Designing a nanobody against ribosomal protein uL18

A phenylalanine in a loop, its aromatic ring following directly after two acidic aspartates, is the most distinctive residue of the site considered here. It belongs to the target, bacterial large ribosomal subunit protein uL18. All the structures and binding effects described are predicted by computer, and none has been measured.

Target sequence: MRSVKLKKEQYLRRRKRSKKPFPVSGEYRLCVYKSAKHIEAQIIDDFNQTTLVAASSKEKAFSKEKINKSELASLVGKSLSERAKAKKVKKVYFDRNGFRYHGRIKSFAEASRKGGLEF

Starting nanobody (VHH) sequence: QVQLQESGGGLVQAGGSLRLSCAASGTDISRYIMGWYRQAPGKERELVAGIRRSGGARYADSVKSRFTISRDNAKNTVYLQMNSLKPEDTAVYYCAAIRRPYGSLTYWGQGTQVTVSS

Predicted complex (target, then binder):
């Protein structure tokens, strides 16, 4: 009873916030995808329907690493940001693809920001 | 069932203006990134202007300051105001609606001819 009312109030607050339009900074979309074993990311030009930059934990360079999944996500984020810098891509907007901002997604995002991406 | 219908094209002298309209049906354009693209004979289709759901706009360098994209979600319509037209702007202009559930989904209009004479 009490927890049901609190849950409803929290849901209504989240719904109200999600309905407000946000200005989107950056020209390109940084999209992340994760599975049980892997994390992958792309920087996409949605208007030209092209991928400018990509990085994936499935790449051979990462297959020999003996590190946990969060550290692997950080390495993917670092690699993505280095490739983005080479293409002169700096401002993006982060599409979490429905994933919450914590754990591997957070590790990836923080490493990407440290590498120079702005989002 | 999504349909996009362009209008407002035609013949205009260099330096003139045209306003293109793209009326959508079968969907609510507020859910879409909208764009204007053009294709001249023998060339690939290129982005002219795009407008995000939030209203932020992007322009090709060749049309910056001359063209303005806008959206009117209440009328389910997107516009392209084209000023200071040049012969090199001659093309078929297409409206597109882009939705990104996974791997971009794009709907295209049939196109409207814009011809700029010198």
């Amino acid at each position: 009873m009490r927890s049901v009312k609190l849950k409803k109030e929290q849901y209504l607050r989240r719904r109200k916030r999600s309905k407000k339009p946000f200005p989107v900074s950056g020209e390109y979309r940084l999209c992340v995808y994760k599975s049980a074993k892997h994390i992958e990311a792309q920087i996409i030009d949605d208007f030209n329907q092209t991928t400018l930059v990509a990085a994936s934990s499935k790449e051979k360079a990462f297959s020999k690493e003996k590190i946990n999944k969060s550290e692997l996500a950080s390495l993917v984020g670092k690699s993505l940001s280095e490739r983005a810098k080479a293409k002169k891509v700096k401002k993006v907007y982060f599409d979490r693809n429905g994933f919450r901002y914590h754990g591997r997604i957070k590790s990836f995002a923080e490493a990407s920001r440290k590498g120079g991406l702005e989002f | 069932q999504v349909q996009l219908q362009e209008s407002g094209g035609g013949l205009v002298q260099a330096g003139g203006s045209l306003r293109l309209s793209c009326a959508a049906s079968g969907t609510d354009i507020s859910r879409y990134i909208m764009g204007w693209y053009r294709q001249a004979p023998g060339k690939e289709r290129e982005l002219v202007a795009g407008i995000r759901r939030s209203g932020g706009a992007r322009y090709a360098d060749s049309v910056k300051s001359r063209f303005t994209i806008s959206r009117d979600n209440a009328k389910n319509t997107v516009y392209l105001q084209m000023n200071s037209l040049k012969p090199e702007d001659t093309a078929v202009y297409y409206c597109a609606a882009i939705r990104r559930p996974y791997g971009s989904l794009t709907y295209w209009g049939q196109g409207t001819q814009v011809t700029v004479s010198s």

Residues are numbered sequentially along each chain, not by an antibody scheme. Each trial alters the parent, meaning the best design so far, and is compared with it. The first parent is the starting nanobody, which has no reliably predicted position on the target.

Would you expect G50A, in the binder's CDR2, to destabilise the binder–target complex?

Result: Yes, the complex is predicted to be less stable, so G50 stays. Alanine adds a methyl group and restricts the backbone, but neither design is placed reliably enough for contacts to explain the loss.

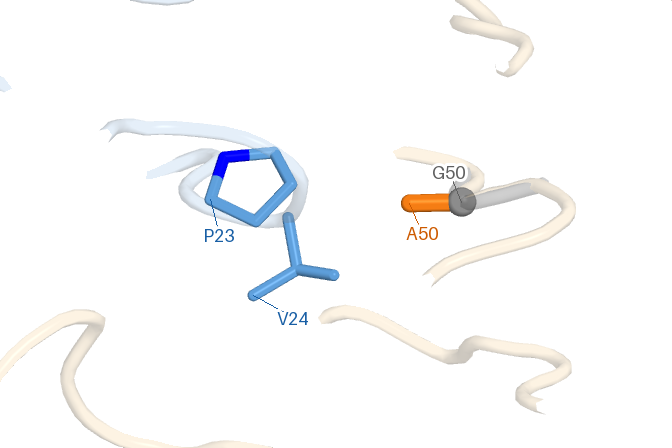
G50A with target P23 and V24, the old residue in gray, the new one in orange and the target's residues in blue. Only one of the repeated predictions is pictured each time, with dashes for its possible hydrogen bonds; the discussion ignores those that don't recur across predictions.

What is the expected binding outcome of S104V, in CDR3?

Result: Binding is expected to diminish, and the parent keeps S104. Valine replaces a small hydrogen-bonding side chain with a branched, nonpolar one. Since neither design docks convincingly, no particular contact can be blamed.

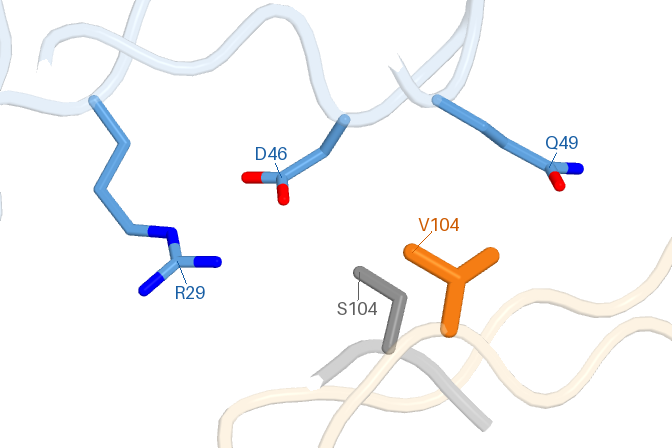
S104V with target R29, D46 and Q49.

Hypothetically, would R58T, in CDR2, make this binder worse at binding the target or better?

Result: Worse, by prediction, so R58 is retained. Threonine gives up arginine's length and positive charge, but the binding geometry is too uncertain in both designs to show which matters.

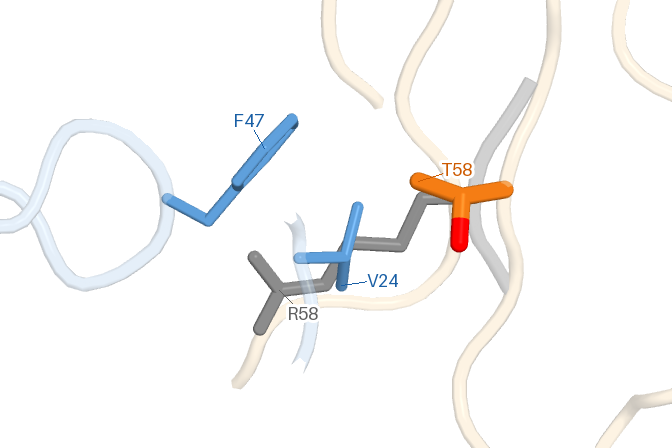
R58T with target V24 and F47, the old binder overlaid on the new pose.

Which direction does binding move with R52G, in CDR2?

Result: Predicted binding moves downward, and the change is dropped. Glycine removes the whole side chain and can loosen a loop. Again there is no dependable interface from which to read a cause.

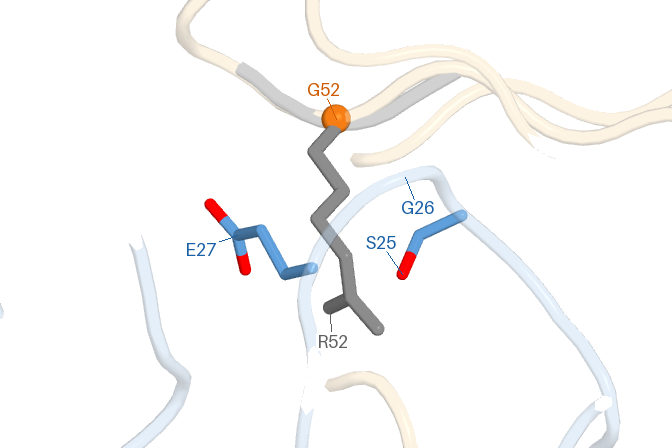
R52G with target S25, G26 and E27, the old binder overlaid on the new pose.

Is the I33L variant, changed in CDR1, a poorer binder of the target than the parent?

Result: No, it is predicted to be a better binder, and it becomes the parent. The nanobody now takes a well-defined position, with its L33 resting against target D46 and F47. Leucine is the same size as isoleucine but branches one carbon farther from the backbone, a shape that may fit better beside the aromatic ring.

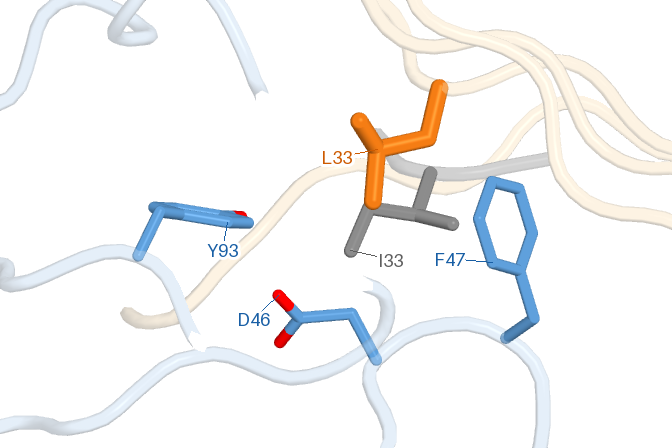
I33L with target D46, F47 and Y93.

Would you expect R58K, in CDR2, to destabilise the complex?

Result: Yes, the modelled complex is greatly destabilised, so R58 stays. In the parent this arginine lies against target E27 and Y28 and forms a salt bridge with target D45. With lysine, the binder no longer docks reliably. Positive charge alone is apparently insufficient, and arginine's flat guanidinium group, with its several hydrogen-bond donors, may be what this acidic patch needs.

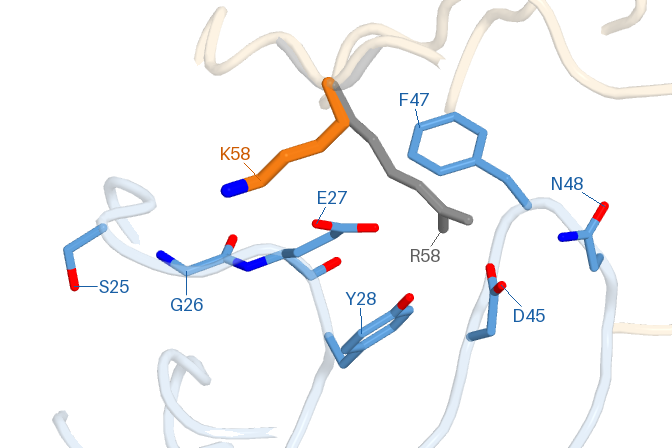
R58K overlaid on the parent's pose, with target residues including E27, Y28, D45 and F47.

What is the expected binding outcome of S54D, in CDR2?

Result: Binding is expected to stay about the same, and the change is not kept. Binder S54 only grazes target F22, P23 and V24, whereas D54 sits against F22. Elsewhere, binder R100 gains packing and a hydrogen bond with target Y93, and binder S104 meets target Q49, but binder R52 loses its salt bridge to target D46. These gains and losses may cancel.

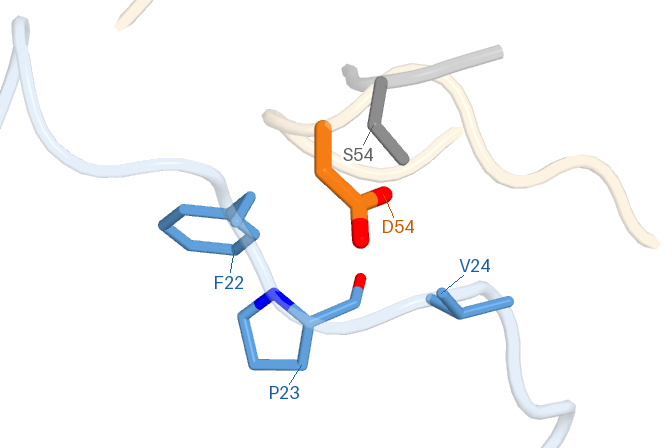
S54D with target F22, P23 and V24.

Hypothetically, would R100E, in CDR3, make binding worse or better?

Result: Far worse in the prediction, so R100 remains. The arginine forms a salt bridge with target D95, although it also lies near the positive target R29. Glutamate might seem a good partner for R29, yet the variant has no dependable placement. A likely reason is that reversing the charge turns attraction to D95 into repulsion.

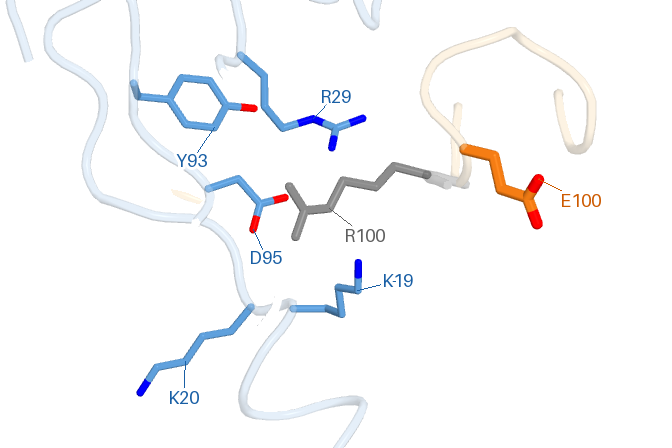
R100E overlaid on the parent's pose, with target residues including R29, Y93 and D95.

Which direction does binding move with R53P, in CDR2?

Result: Nowhere; computed binding stays roughly flat, and the parent stands. Binder R53 leans on target P21, while proline only brushes target F22. This suggests that the arginine's contact contributes little, or that a stiffer loop makes up for its loss.

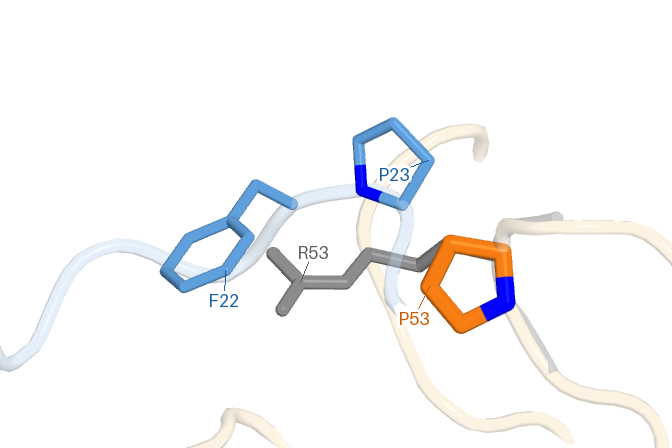
R53P with target F22 and P23, the old binder overlaid on the new pose.

Is the L33V variant, changed in CDR1, a poorer binder than the parent?

Result: Yes, it is predicted to be a much poorer binder, and L33 is kept. Leucine lies against target D46 and F47, whereas the valine variant cannot be placed with confidence. Valine is shorter and, like the original isoleucine, branches next to the backbone. Both comparisons suggest that this position needs leucine's shape as well as its nonpolar character.

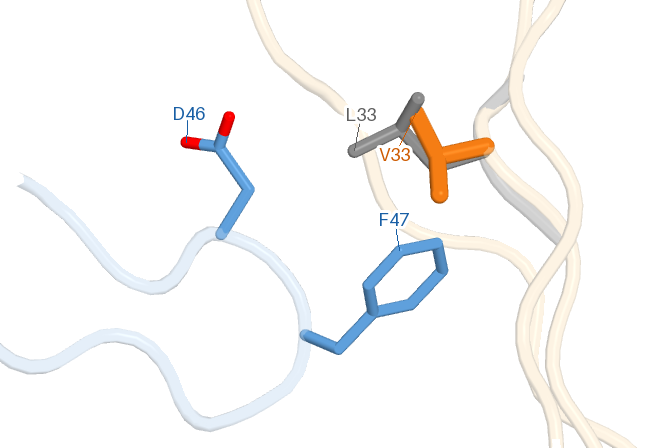
L33V overlaid on the parent's pose, with target D46 and F47.

Would you expect R52L, in CDR2, to destabilise the complex?

Result: No, predicted stability stays about the same, and the parent is unchanged. Binder R52 contacts target V24 and F47, hydrogen-bonds to the backbone of E27 and forms a salt bridge with D46. Leucine gives up those polar bonds and settles against target E27 and F47 as the binder shifts. Nonpolar packing in the new position may compensate.

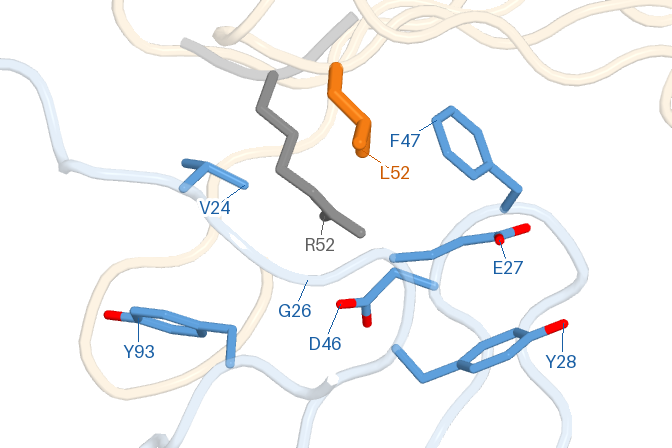
R52L with target residues including V24, E27, D46 and F47.

What is the expected binding outcome of R52M, at the same position?

Result: Essentially unchanged binding is expected, so methionine is not adopted. Of the arginine's partners, target V24, E27, D46 and F47, it retains only E27, through packing. Together with the leucine variant, this implies that the salt bridge is dispensable. The earlier loss with glycine, though in a different parent, hints that some side-chain bulk is still useful.

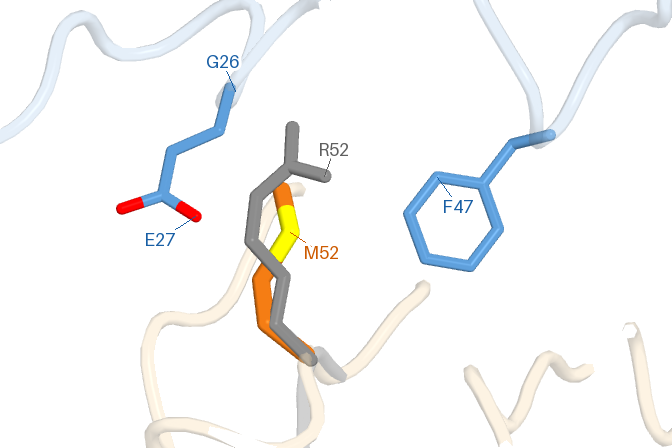
R52M with target G26, E27 and F47, the old binder overlaid on the new pose.

Hypothetically, would R58S, in CDR2, make binding worse or better?

Result: Much worse, as modelled, and R58 again stays. Serine is short and uncharged, so it presumably cannot replace the salt bridge to target D45 or the contacts with target E27 and Y28. The variant has no trustworthy docked position. Threonine, lysine and serine all fall short here, which points to a need for arginine itself.

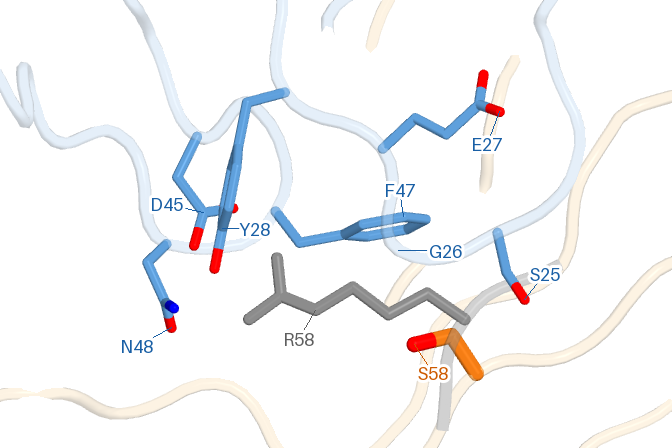
R58S with target residues including E27, Y28, D45 and F47.

Which direction does binding move with R52L/R53P/Y102R, spanning CDR2 and CDR3?

Result: Predicted binding moves upward, and all three changes enter the parent. The binder shifts on the target. Its L52 lies against target E27 and F47, giving up arginine's polar bonds and its contact with target V24. Binder P53 meets V24, where R53 meets target P21 in the previous design. Binder Y102 has no consistent partner, whereas R102 lightly touches target D95 and G98.

Elsewhere, binder R58 gains packing with target F47 and binder R100 with target Y93, while binder L33 loses contact with target D46. A positive charge near target D95 may help, but Y102R is not tested alone. The other two changes are each neutral alone and could still cooperate, so the credit belongs to the combination.

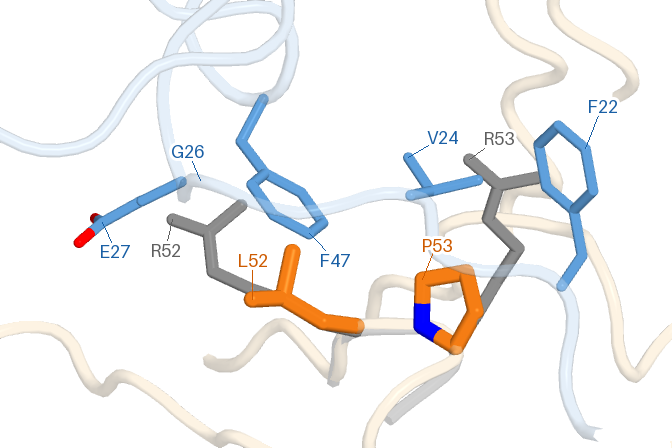
R52L/R53P with target F22, V24, G26, E27 and F47, the old binder overlaid on the new pose.

Is the S54D variant of this parent, changed in CDR2, a poorer binder?

Result: No, it is computed to be a better binder, and D54 is carried forward. Serine here makes no lasting contact, while aspartate skims target V24 and S25. Binder P53 loses its packing against V24, but the backbone of binder G103 gains a hydrogen bond to target D95. The benefit may therefore be indirect, arising from how CDR3 sits. A change that is neutral in one parent can help in another.

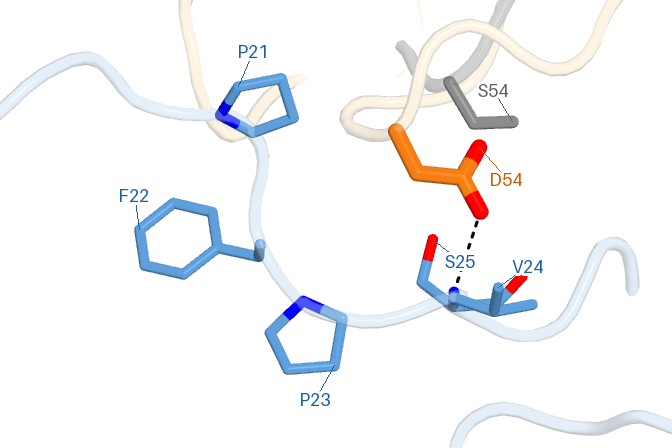
S54D with target P21, F22, P23, V24 and S25.

Would you expect L33V, in CDR1 of the present parent, to destabilise the complex?

Result: Yes, a large destabilisation is predicted, so L33 stays. Valine still contacts target F47, as leucine does, and the losses appear elsewhere. Binder R31 no longer rests on target F22, binder R100 loses its packing with target R29, and the hydrogen bond from binder G103 to target D95 disappears. Leucine may set a spacing against F47 that lets the surrounding loops reach their partners.

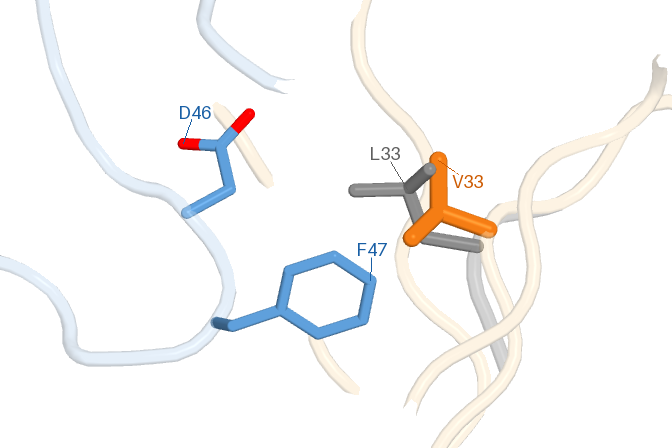
L33V with target D46 and F47.

What is the expected binding outcome of P101Y, in CDR3?

Result: Improved binding is expected, and the variant becomes the parent. Both proline and tyrosine make only glancing contact with target Y93, but the backbone of neighbouring binder R100 gains a hydrogen bond to that residue. Removing proline's constraint may allow the loop to form this bond, which could matter more than the added aromatic ring.

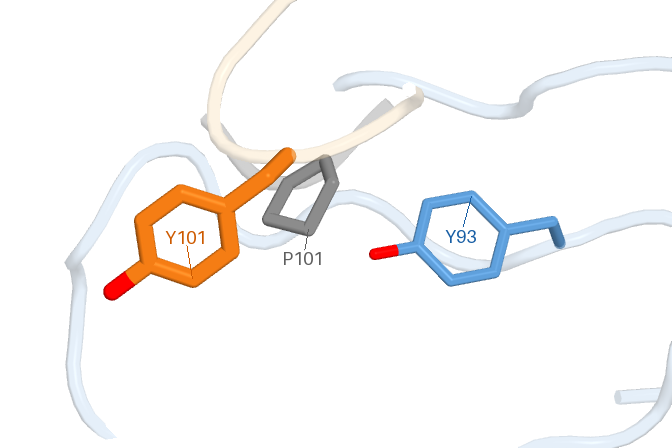
P101Y with target Y93.

Hypothetically, would G103E, in CDR3, make binding worse or better?

Result: Worse, according to the prediction, so G103 is retained. The glycine backbone hydrogen-bonds to target D95, whereas glutamate has no persistent contact with the target. The loop may need glycine's flexibility, and a negative side chain may also be repelled by D95.

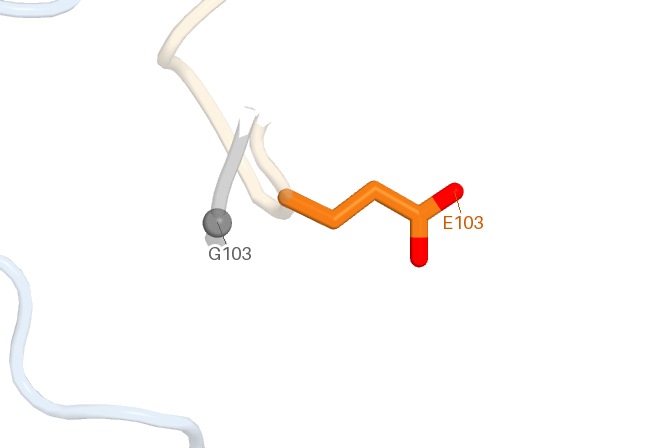
G103E, with the old binder overlaid on the new pose and no target residue near enough to draw.

The best design overall carries I33L/R52L/R53P/S54D/P101Y/Y102R. It is predicted to bind far better than the starting nanobody, and its interface is modelled with confidence.

Final sequence: QVQLQESGGGLVQAGGSLRLSCAASGTDISRYLMGWYRQAPGKERELVAGILPDGGARYADSVKSRFTISRDNAKNTVYLQMNSLKPEDTAVYYCAAIRRYRGSLTYWGQGTQVTVSS

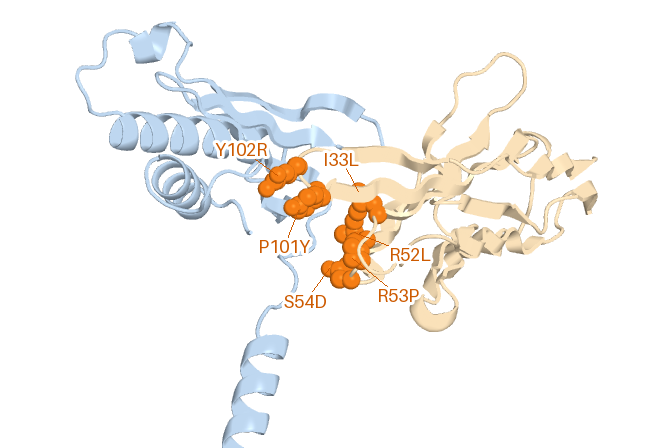
The whole final complex, with the target in pale blue, the binder in pale orange and the side chains that differ from the start as orange spheres.

The predictions favor a binder that surrounds target F47 with nonpolar surface and offers polar partners to the nearby acidic residues. Binder L33, I98, framework L47 and R58 all lie against that phenylalanine, and framework Y37 hydrogen-bonds to its backbone. Binder R58 also forms salt bridges with target E27 and D45, while binder S104 hydrogen-bonds to target D46. Binder R100 contacts target G26, R29, D46 and Y93, and the backbone of binder G103 bonds to target D95.

The strongest predicted preferences are for leucine at binder position 33 and arginine at 58 and 100, followed by glycine at 103. Position 52 accepts arginine, leucine or methionine, and 53 accepts arginine or proline. Aspartate at 54 helps once R52L/R53P/Y102R is present, and tyrosine is favored over proline at 101. The changes to avoid are side chains that branch next to the backbone at 33, replacement of R58 even by lysine, and glutamate at 100 or 103. On the evidence of the starting design alone, the predictions also disfavor alanine at 50, glycine at 52 and valine at 104.